Scientist: The target is small ribosomal subunit protein uS12 from Rickettsia bellii: MPTYNQLVRFKRKSKVRKTKSPALEANPFKSGVCLVVKTVTPKKPNSALRKVATVRLSNKRTVNVYIPGEKHSVKEHDRVLVRGGQVPDLPGVKYHVVLGAYDIAGVKGRKQGRSRYGAPRKQVVATKK

The starting antibody Fv is: VH: EVQLVQSGAEVKKPGSSVKVSCKASGGTFSNFEISWVRQAPGQGLEWMGAILPGFAFTNYAQKFQGRVTITADESTSTAYMELSSLRSEDTAVYYCARRQPRSEALAYWGQGTLVTVSS VL: NFMLTQPHSVSESPGKTVTISCTRSSGDEELLGYQWYQQRPGSAPTTVIYEDNKRPSGVPDRFSGSIDSSSNSASLTISGLKTEDEADYYCQSTIFESDTRIFGGGTKLTVL

Predicted starting complex, target first:
Amino acid sequence: MPTYNQLVRFKRKSKVRKTKSPALEANPFKSGVCLVVKTVTPKKPNSALRKVATVRLSNKRTVNVYIPGEKHSVKEHDRVLVRGGQVPDLPGVKYHVVLGAYDIAGVKGRKQGRSRYGAPRKQVVATKK
Amino acid sequence: EVQLVQSGAEVKKPGSSVKVSCKASGGTFSNFEISWVRQAPGQGLEWMGAILPGFAFTNYAQKFQGRVTITADESTSTAYMELSSLRSEDTAVYYCARRQPRSEALAYWGQGTLVTVSS
Amino acid sequence: NFMLTQPHSVSESPGKTVTISCTRSSGDEELLGYQWYQQRPGSAPTTVIYEDNKRPSGVPDRFSGSIDSSSNSASLTISGLKTEDEADYYCQSTIFESDTRIFGGGTKLTVL
């Protein structure tokens, strides 16, 4: 089986459309392990501090991942699920942690609990890996 | 307290399929990985695959790829494992087990479901 | 080709100490820690060690786990053996790259 490097180098000589989430390798999700959690200051004044995790994905790529929400407790070594999602205020952050997956708590106070039925995620695509 | 209750024992003929259910109670169902592990008589534990129910995110052991399908129904808090093209060596106790938060441990196990494949 | 190898059986006398090894095959795969399960006949497994060396609540402190990177192994040590410790023991890890779990072949502990 050719590796992804061989696919990129030898089979894609035509113009390749650049994905916004290259580390996911065309999957809607990838699992990973949190290496570092850090707080970053966005460029805009008076903006709240943002939390970003450095995550090692299961395909061995390391990415910076936005942690949405206010009252989370992401720690080093937490297992996480990562989705695509640009963060305009944070250059170089192209991914989000998925709340309510693995070690990350969902949004507390949901009226009907965790509902993937209201989420825009591609649940059917996830089952077809 | 988390509890996993599985469907009852089944007797199947070679070439057929079996679908075992695993109903979770206590705690949150949708965001915690549920694994399926089997154990043939007198043999060790063998991981078959897992699902993250809220996201229908599945992963299968290579040995079972193509024969196993793991699904979940959030409305009933129930996971399912279906194994097709059964053979006599598929005779085993099938367990569901739930991942512990902040660990790769399978902390909560169902009682097991004996599936017997015989002609 | 990744495997976790355990001795098929070990035995020791009450009050003594036993160590059960879990040796991985060579390879590049990253493991997400080692777990140890105890299983008595007719029962589902229960966790006695997780994340290499941590004990769940209710597990006696005579159970301990360790890693030895020089021998590519994890170990379960049970001190002060009691007859109730007689059971099968399985090590388990998770292969990061494939998100798959693997179990060792299991070790039957006999307390004589």

All structures and binding outcomes here come from prediction, not measurement.

With each chain numbered sequentially, the first step puts tyrosine in place of both heavy Ala56, which grazes target Gln123, and light Glu30, which forms a salt bridge with target Arg56. Does that help, hurt or make no difference?

Colleague: It hurts predicted binding, so the starting design remains the reference, our best so far. No reliable pose emerges. Lost charge pairing or added bulk could be responsible.

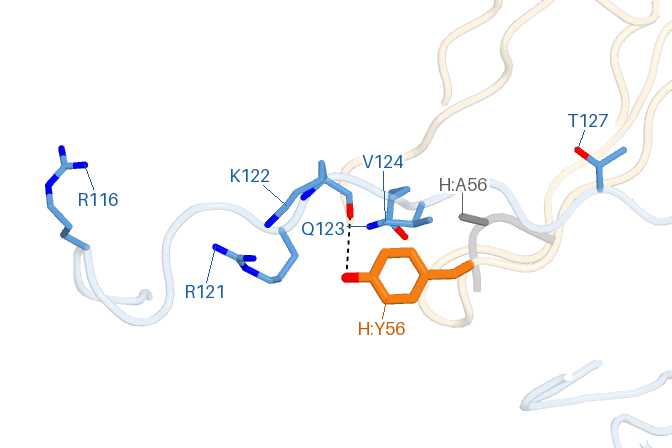
Tyrosine in place of heavy Ala56 near target Gln123, with the old side chain gray, the new one orange and target residues blue. The close-ups each come from a single predicted structure, whose polar contacts are dashed; the text counts only contacts that most of the models share.

Scientist: Next come threonine in place of heavy Phe55, which rests against target Leu81, Val98, Gly100 and Ala101, and serine in place of heavy Arg102, which pairs with target Asp78 and hydrogen-bonds to Ser73 and Asp103. Where does this variant stand?

Colleague: Far behind the reference in predicted binding, with no trustworthy pose. These small side chains probably leave a hydrophobic patch uncovered and target Asp78 without a partner.

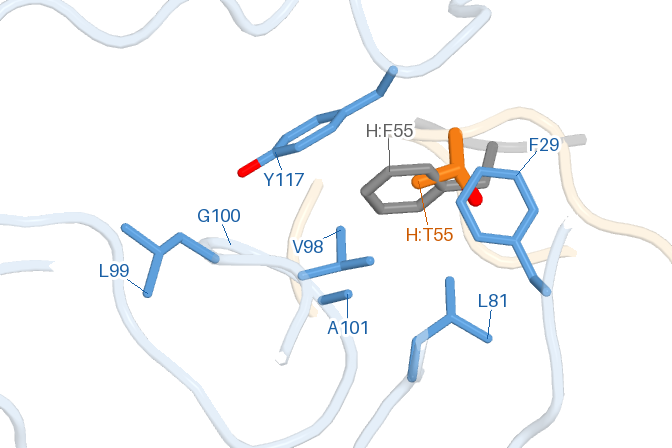
Threonine in place of heavy Phe55, with target Leu81, Val98 and Ala101.

Scientist: Heavy Glu104 and light Asp99 form salt bridges with target Arg79, and the aspartate also hydrogen-bonds to target Ser31. Should aspartate in place of heavy Glu104, with glycine in place of light Asp99, bind worse?

Colleague: Yes, it is predicted to be far worse than the reference, and its placement is uncertain. Shortening one acid and removing the other plausibly leaves target Arg79 poorly compensated.

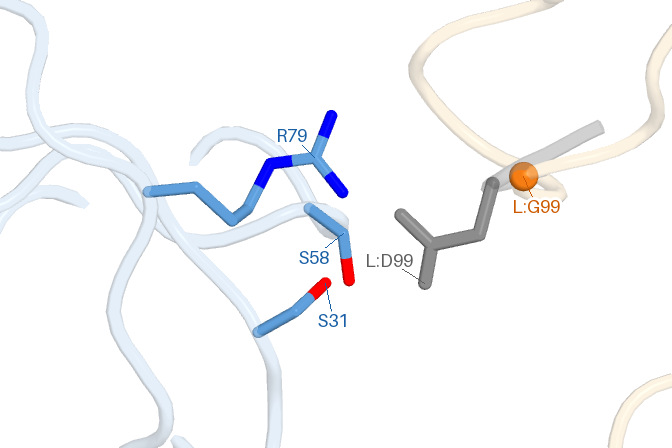
Glycine in place of light Asp99, with target Ser31 and Arg79.

Scientist: Take tyrosine in place of heavy Phe55 on the hydrophobic patch, glycine in place of heavy Ala56 beside target Gln123, and leucine in place of light Asp99, partner to target Ser31 and Arg79. Does that strengthen the hold?

Colleague: No, modelled binding gets much weaker, with no dependable pose. Leucine cannot supply the aspartate's charge or hydrogen bond, which may explain the loss, though that substitution is not isolated.

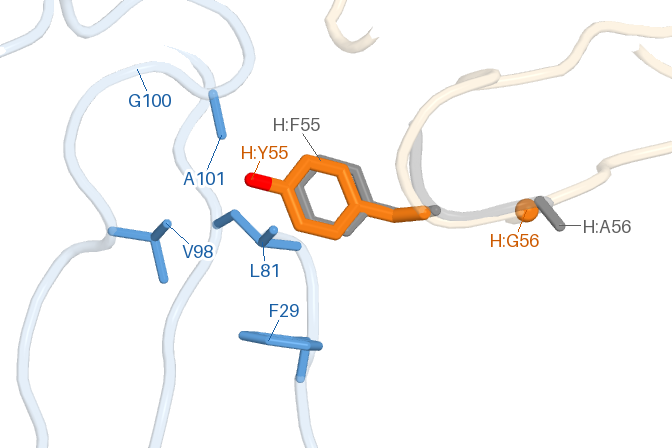
Tyrosine and glycine in place of heavy Phe55 and Ala56 near target Phe29 and Val98, with the old binder overlaid on the new pose.

Scientist: How do you rate tyrosine in place of heavy Phe55, on that same patch, with leucine in place of light Phe96, which covers target Gly32, Val33, Arg56, Leu57 and Ser58?

Colleague: It helps slightly in the prediction, and this becomes the reference. In a shifted pose, heavy Tyr55 keeps much of the patch, reaches target Phe29 and hydrogen-bonds to the backbone of target Leu99, Gly100 and Gly118. Light Leu96 touches only target Arg56 and Ser58. The hydroxyl may satisfy exposed backbone and offset the lost packing, but the substitutions come together.

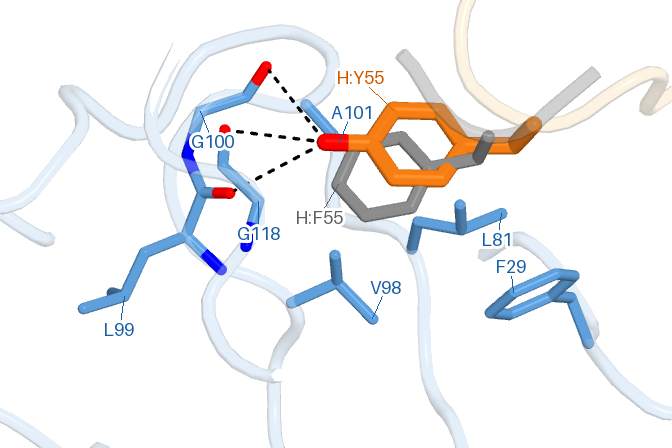
Tyrosine in place of heavy Phe55, with target Leu99, Gly100 and Gly118.

Scientist: Neither heavy Ala56 nor heavy Gln100 now touches the target consistently. Where do glycine in place of the first and methionine in place of the second leave us?

Colleague: Level with the reference in predicted binding, so neither is kept. The pose moves and heavy Gly56 makes a backbone hydrogen bond with target Ala126, while the methionine finds no steady partner. Heavy Phe57 loses target Phe29, so gains and losses may cancel.

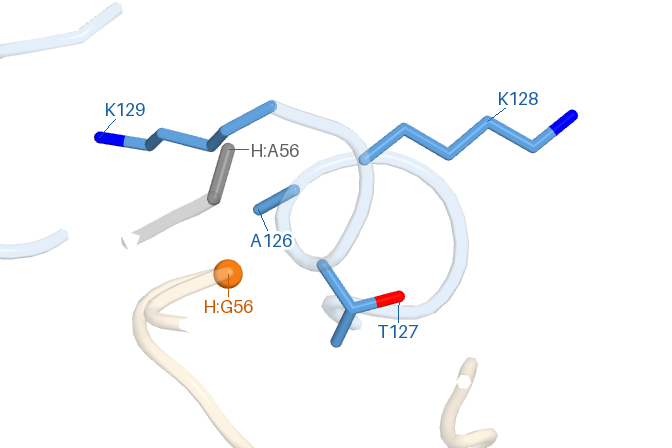
Glycine in place of heavy Ala56, with target Ala126 and Thr127.

Scientist: Now glycine goes in place of heavy Arg102, aspartate in place of heavy Glu104 and serine in place of light Asp28. The old residues respectively pair with target Asp78, pair with Arg79 and brush Lys60. Should this bind worse?

Colleague: Yes, computed binding is far worse than the reference, and no pose is convincing. Glycine removes a charged anchor and may loosen heavy CDR3, while the shorter acid may reach its partner less easily.

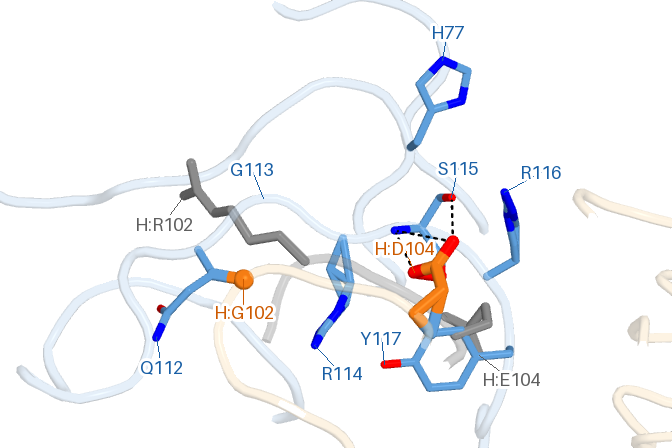
Glycine and aspartate in place of heavy Arg102 and Glu104 near target His77 and Arg114, with the old binder overlaid on the new pose.

Scientist: Heavy Leu52 touches target Leu81 and Tyr102, heavy Tyr55 bonds to target backbone, and light Glu97 leans on target Lys60. Does phenylalanine in place of both heavy residues, with aspartate in place of light Glu97, strengthen binding?

Colleague: No, binding is expected to be much weaker. Without a reliable pose, I can only suggest crowding at heavy 52 or loss of the hydroxyl at heavy 55.

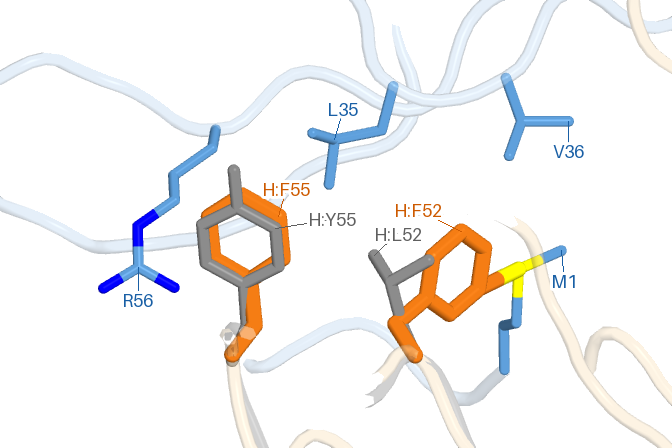
Phenylalanine in place of heavy Leu52 and Tyr55 near target Leu35 and Val36, with the old binder overlaid on the new pose.

Scientist: Rate serine in place of heavy Thr28, which has no regular contact, with isoleucine in place of heavy Leu52, against target Leu81 and Tyr102.

Colleague: Neutral by prediction, so the reference stands. As the pose adjusts, heavy Ser28 meets target Val124, and heavy Ile52 keeps target Tyr102 while trading Leu81 for Ala101. A similarly sized hydrophobic residue seems acceptable in this combination.

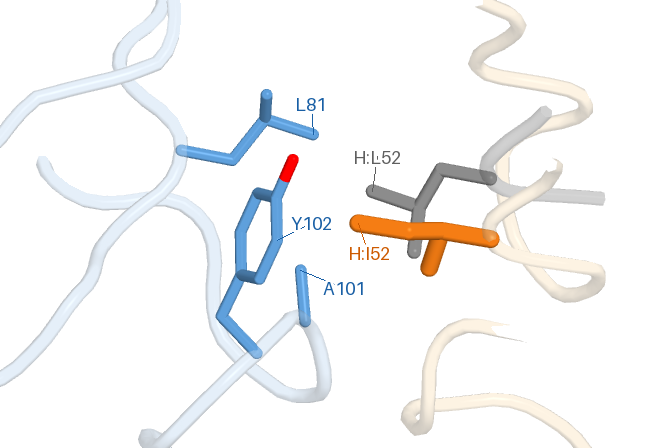
Isoleucine in place of heavy Leu52, with target Leu81, Ala101 and Tyr102.

Scientist: Where does that same isoleucine in place of heavy Leu52 stand alongside asparagine in place of light Asp52, a CDR2 residue with no lasting target contact?

Colleague: Far behind the reference in modelled binding, with no credible pose. The previous step casts suspicion on the asparagine, although heavy Ser28 is also absent here. The contacts do not explain the drop.

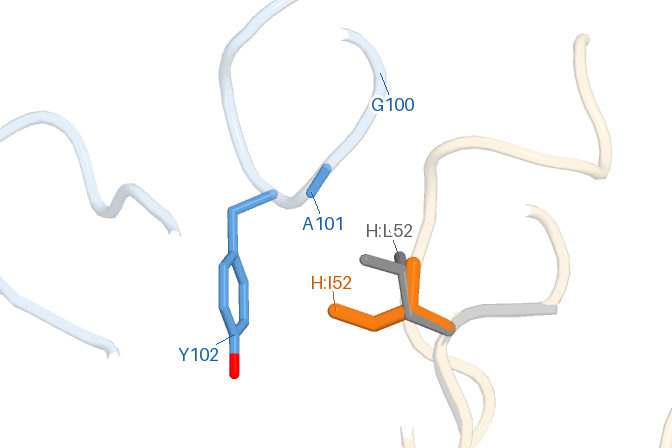
Isoleucine in place of heavy Leu52 near target Ala101 and Tyr102, with the old binder overlaid on the new pose.

Scientist: Consider asparagine and tyrosine in place of heavy Gly27 and Thr28, both without steady contacts, plus glutamate in place of light Leu96, which touches target Arg56 and Ser58. Should binding be worse?

Colleague: Yes, far worse than the reference by prediction, and the pose is unresolved. Despite target Arg56 nearby, burying a charge at this packing site may be costly. The heavy CDR1 substitutions could also distort their loop.

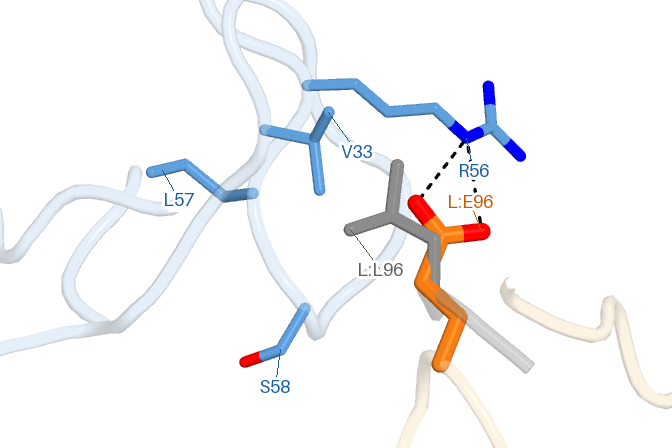
Glutamate in place of light Leu96, with target Val33, Arg56 and Ser58.

Scientist: In light CDR3, leucine goes in place of Thr94, phenylalanine in place of Leu96 and aspartate in place of Glu97. The old threonine has no steady partner, the leucine touches target Arg56 and Ser58, and the glutamate touches target Lys60. Does this strengthen the hold?

Colleague: Yes, predicted binding strengthens, and this becomes the reference. The pose shifts, light Phe96 regains target Gly32, Val33 and Leu57, light Asp97 forms a salt bridge with target Lys60, and light Leu94 meets target Arg79. Broader packing and better charge pairing may both contribute.

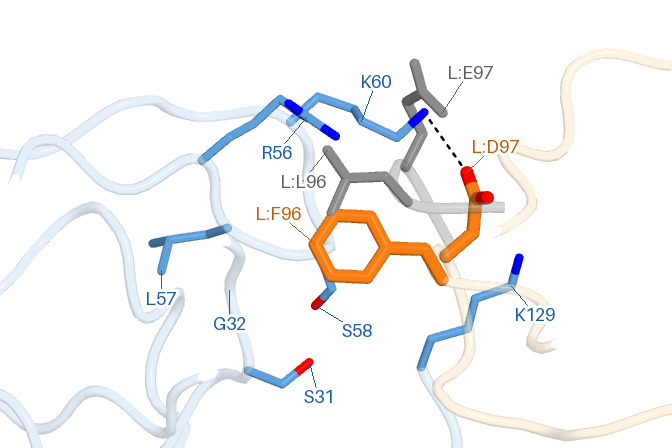
Phenylalanine and aspartate in place of light Leu96 and Glu97, with target Gly32, Arg56 and Lys60.

Scientist: How do you rate tryptophan in place of heavy Tyr55, which lies against target Phe29, Val98 and Ala101, with lysine in place of heavy Arg102, partner to target Ser73, Asp78 and Asp103?

Colleague: Neutral in the prediction, so neither is carried forward. Tryptophan still covers the patch and reaches target Arg116, while lysine keeps the salt bridge to target Asp78 and the hydrogen bonds. Each seems to preserve the chemistry that matters.

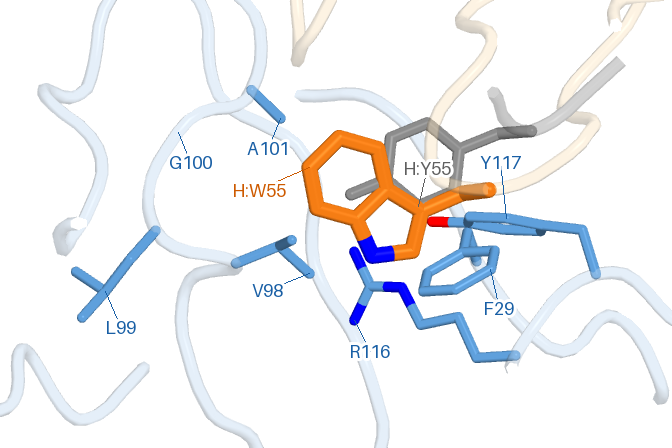
Tryptophan in place of heavy Tyr55, with target Phe29, Val98 and Arg116.

Scientist: In heavy CDR3, take glycine in place of Arg102, aspartate in place of Glu104 and phenylalanine in place of Leu106. The arginine pairs with target Asp78, the glutamate with target Arg79, and the leucine has no stable contact. Where does this stand?

Colleague: Far behind the reference in computed binding. In an altered pose, heavy Asp104 still pairs with target Arg79, and the phenylalanine finds no partner. Heavy Gly102 retains only its backbone bond to target Asp103, making the missing positive side chain a likely cause, though not an isolated one.

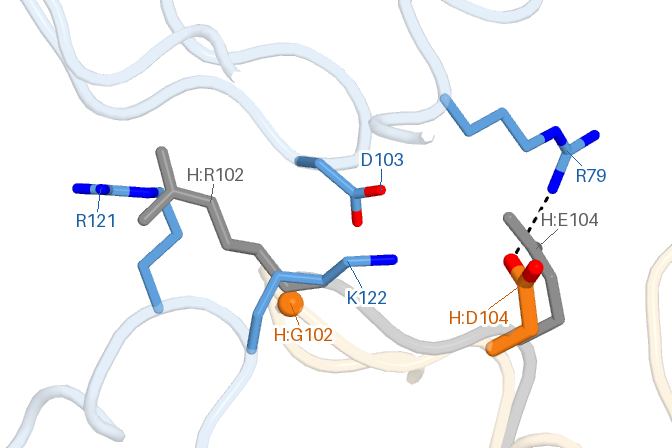
Glycine and aspartate in place of heavy Arg102 and Glu104 near target Arg79 and Asp103, with the old binder overlaid on the new pose.

Scientist: Heavy Asn31 rests on target Gly100, and heavy Pro101 just reaches target Asp103. Should glutamine in place of the asparagine and leucine in place of the proline bind worse?

Colleague: No, this is predicted to bind better and becomes the reference. Heavy Gln31 lies against target Gly100 and Ala101 and hydrogen-bonds to the Tyr102 backbone, while heavy Leu101 presses against target Asp103. Longer side chains may fit this loop more closely, although light Leu94 loses target Arg79 as the pose shifts.

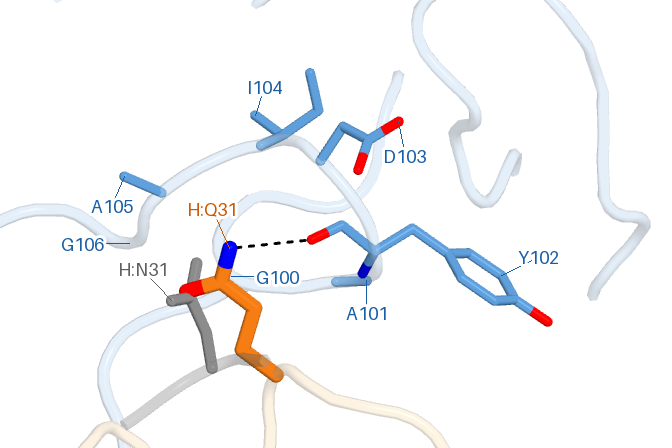
Glutamine in place of heavy Asn31, with target Gly100, Ala101 and Tyr102.

Scientist: Next is glutamine in place of heavy Gly27, which skims target Thr127, with tryptophan in place of heavy Glu104 and leucine in place of light Asp99, both paired with target Arg79. Does that strengthen binding?

Colleague: No, predicted binding gets much weaker, with no settled pose. Surrounding target Arg79 with hydrophobic groups instead of acids probably strands its charge.

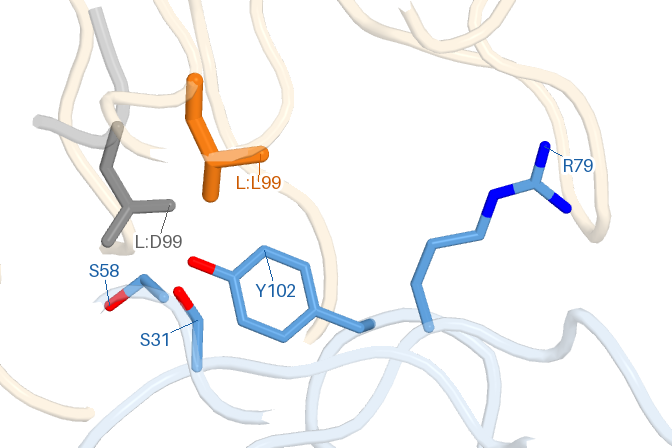
Leucine in place of light Asp99, with target Ser31 and Arg79.

Scientist: Rate lysine in place of light Glu30, which pairs with target Arg56, together with leucine in place of light Phe96, which spans target Gly32, Val33 and Arg56 through Ser58.

Colleague: Neutral for modelled binding, so the reference stays. Light Lys30 lies against target Arg56, light Leu96 keeps its patch except target Leu57, and light Asp97 loses its salt bridge with target Lys60. These charge pairs appear dispensable here.

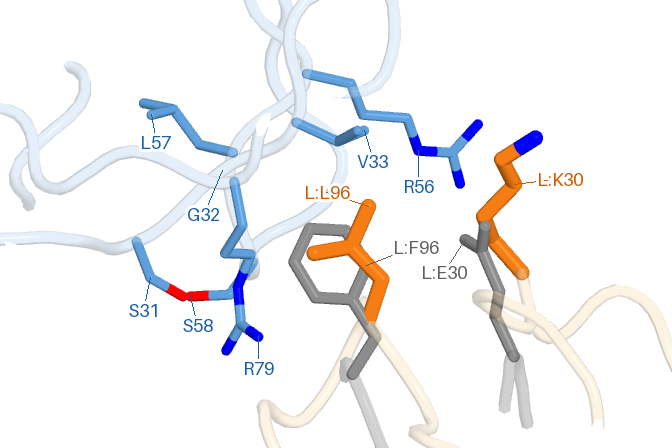
Lysine and leucine in place of light Glu30 and Phe96, with target Val33, Arg56 and Ser58.

Scientist: Which design is best overall?

Colleague: The one carrying heavy Gln31, Tyr55 and Leu101 with light Leu94 and Asp97, predicted to bind far better than the start and with a confidently modelled interface: VH: EVQLVQSGAEVKKPGSSVKVSCKASGGTFSQFEISWVRQAPGQGLEWMGAILPGYAFTNYAQKFQGRVTITADESTSTAYMELSSLRSEDTAVYYCARRQLRSEALAYWGQGTLVTVSS VL: NFMLTQPHSVSESPGKTVTISCTRSSGDEELLGYQWYQQRPGSAPTTVIYEDNKRPSGVPDRFSGSIDSSSNSASLTISGLKTEDEADYYCQSLIFDSDTRIFGGGTKLTVL

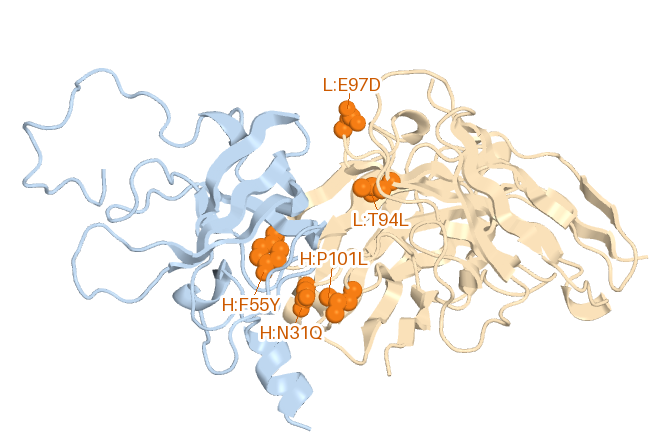
The final complex, with the target pale blue, the binder pale orange and side chains that differ from the start as orange spheres.

Scientist: What does this target want from a binder?

Colleague: The predictions favor complementary charges around target Asp78, Arg79 and Asp103. That means a long positive side chain at heavy 102 and acids at heavy 104 and light 99. Heavy Arg99 also pairs with target Asp103, but is never varied.

They also favor an aromatic at heavy 55 over target Phe29, Leu81 and Val98, where tyrosine can bond to nearby backbone, and a medium hydrophobic residue at heavy 52. Heavy Gln31 and Leu101 together suit the target loop from Gly100 to Asp103. Light 96 suits a hydrophobic residue, with phenylalanine covering the most surface, while the charge pairs at light 30 and 97 look more negotiable.

The predictions argue against small uncharged residues at heavy 55 or 102, removing the acid at light 99, and placing an acid at light 96. Shortening heavy Glu104, enlarging heavy Leu52 and neutralizing light Asp52 also deserve caution. Every step combines substitutions, so these preferences for single positions remain inferences.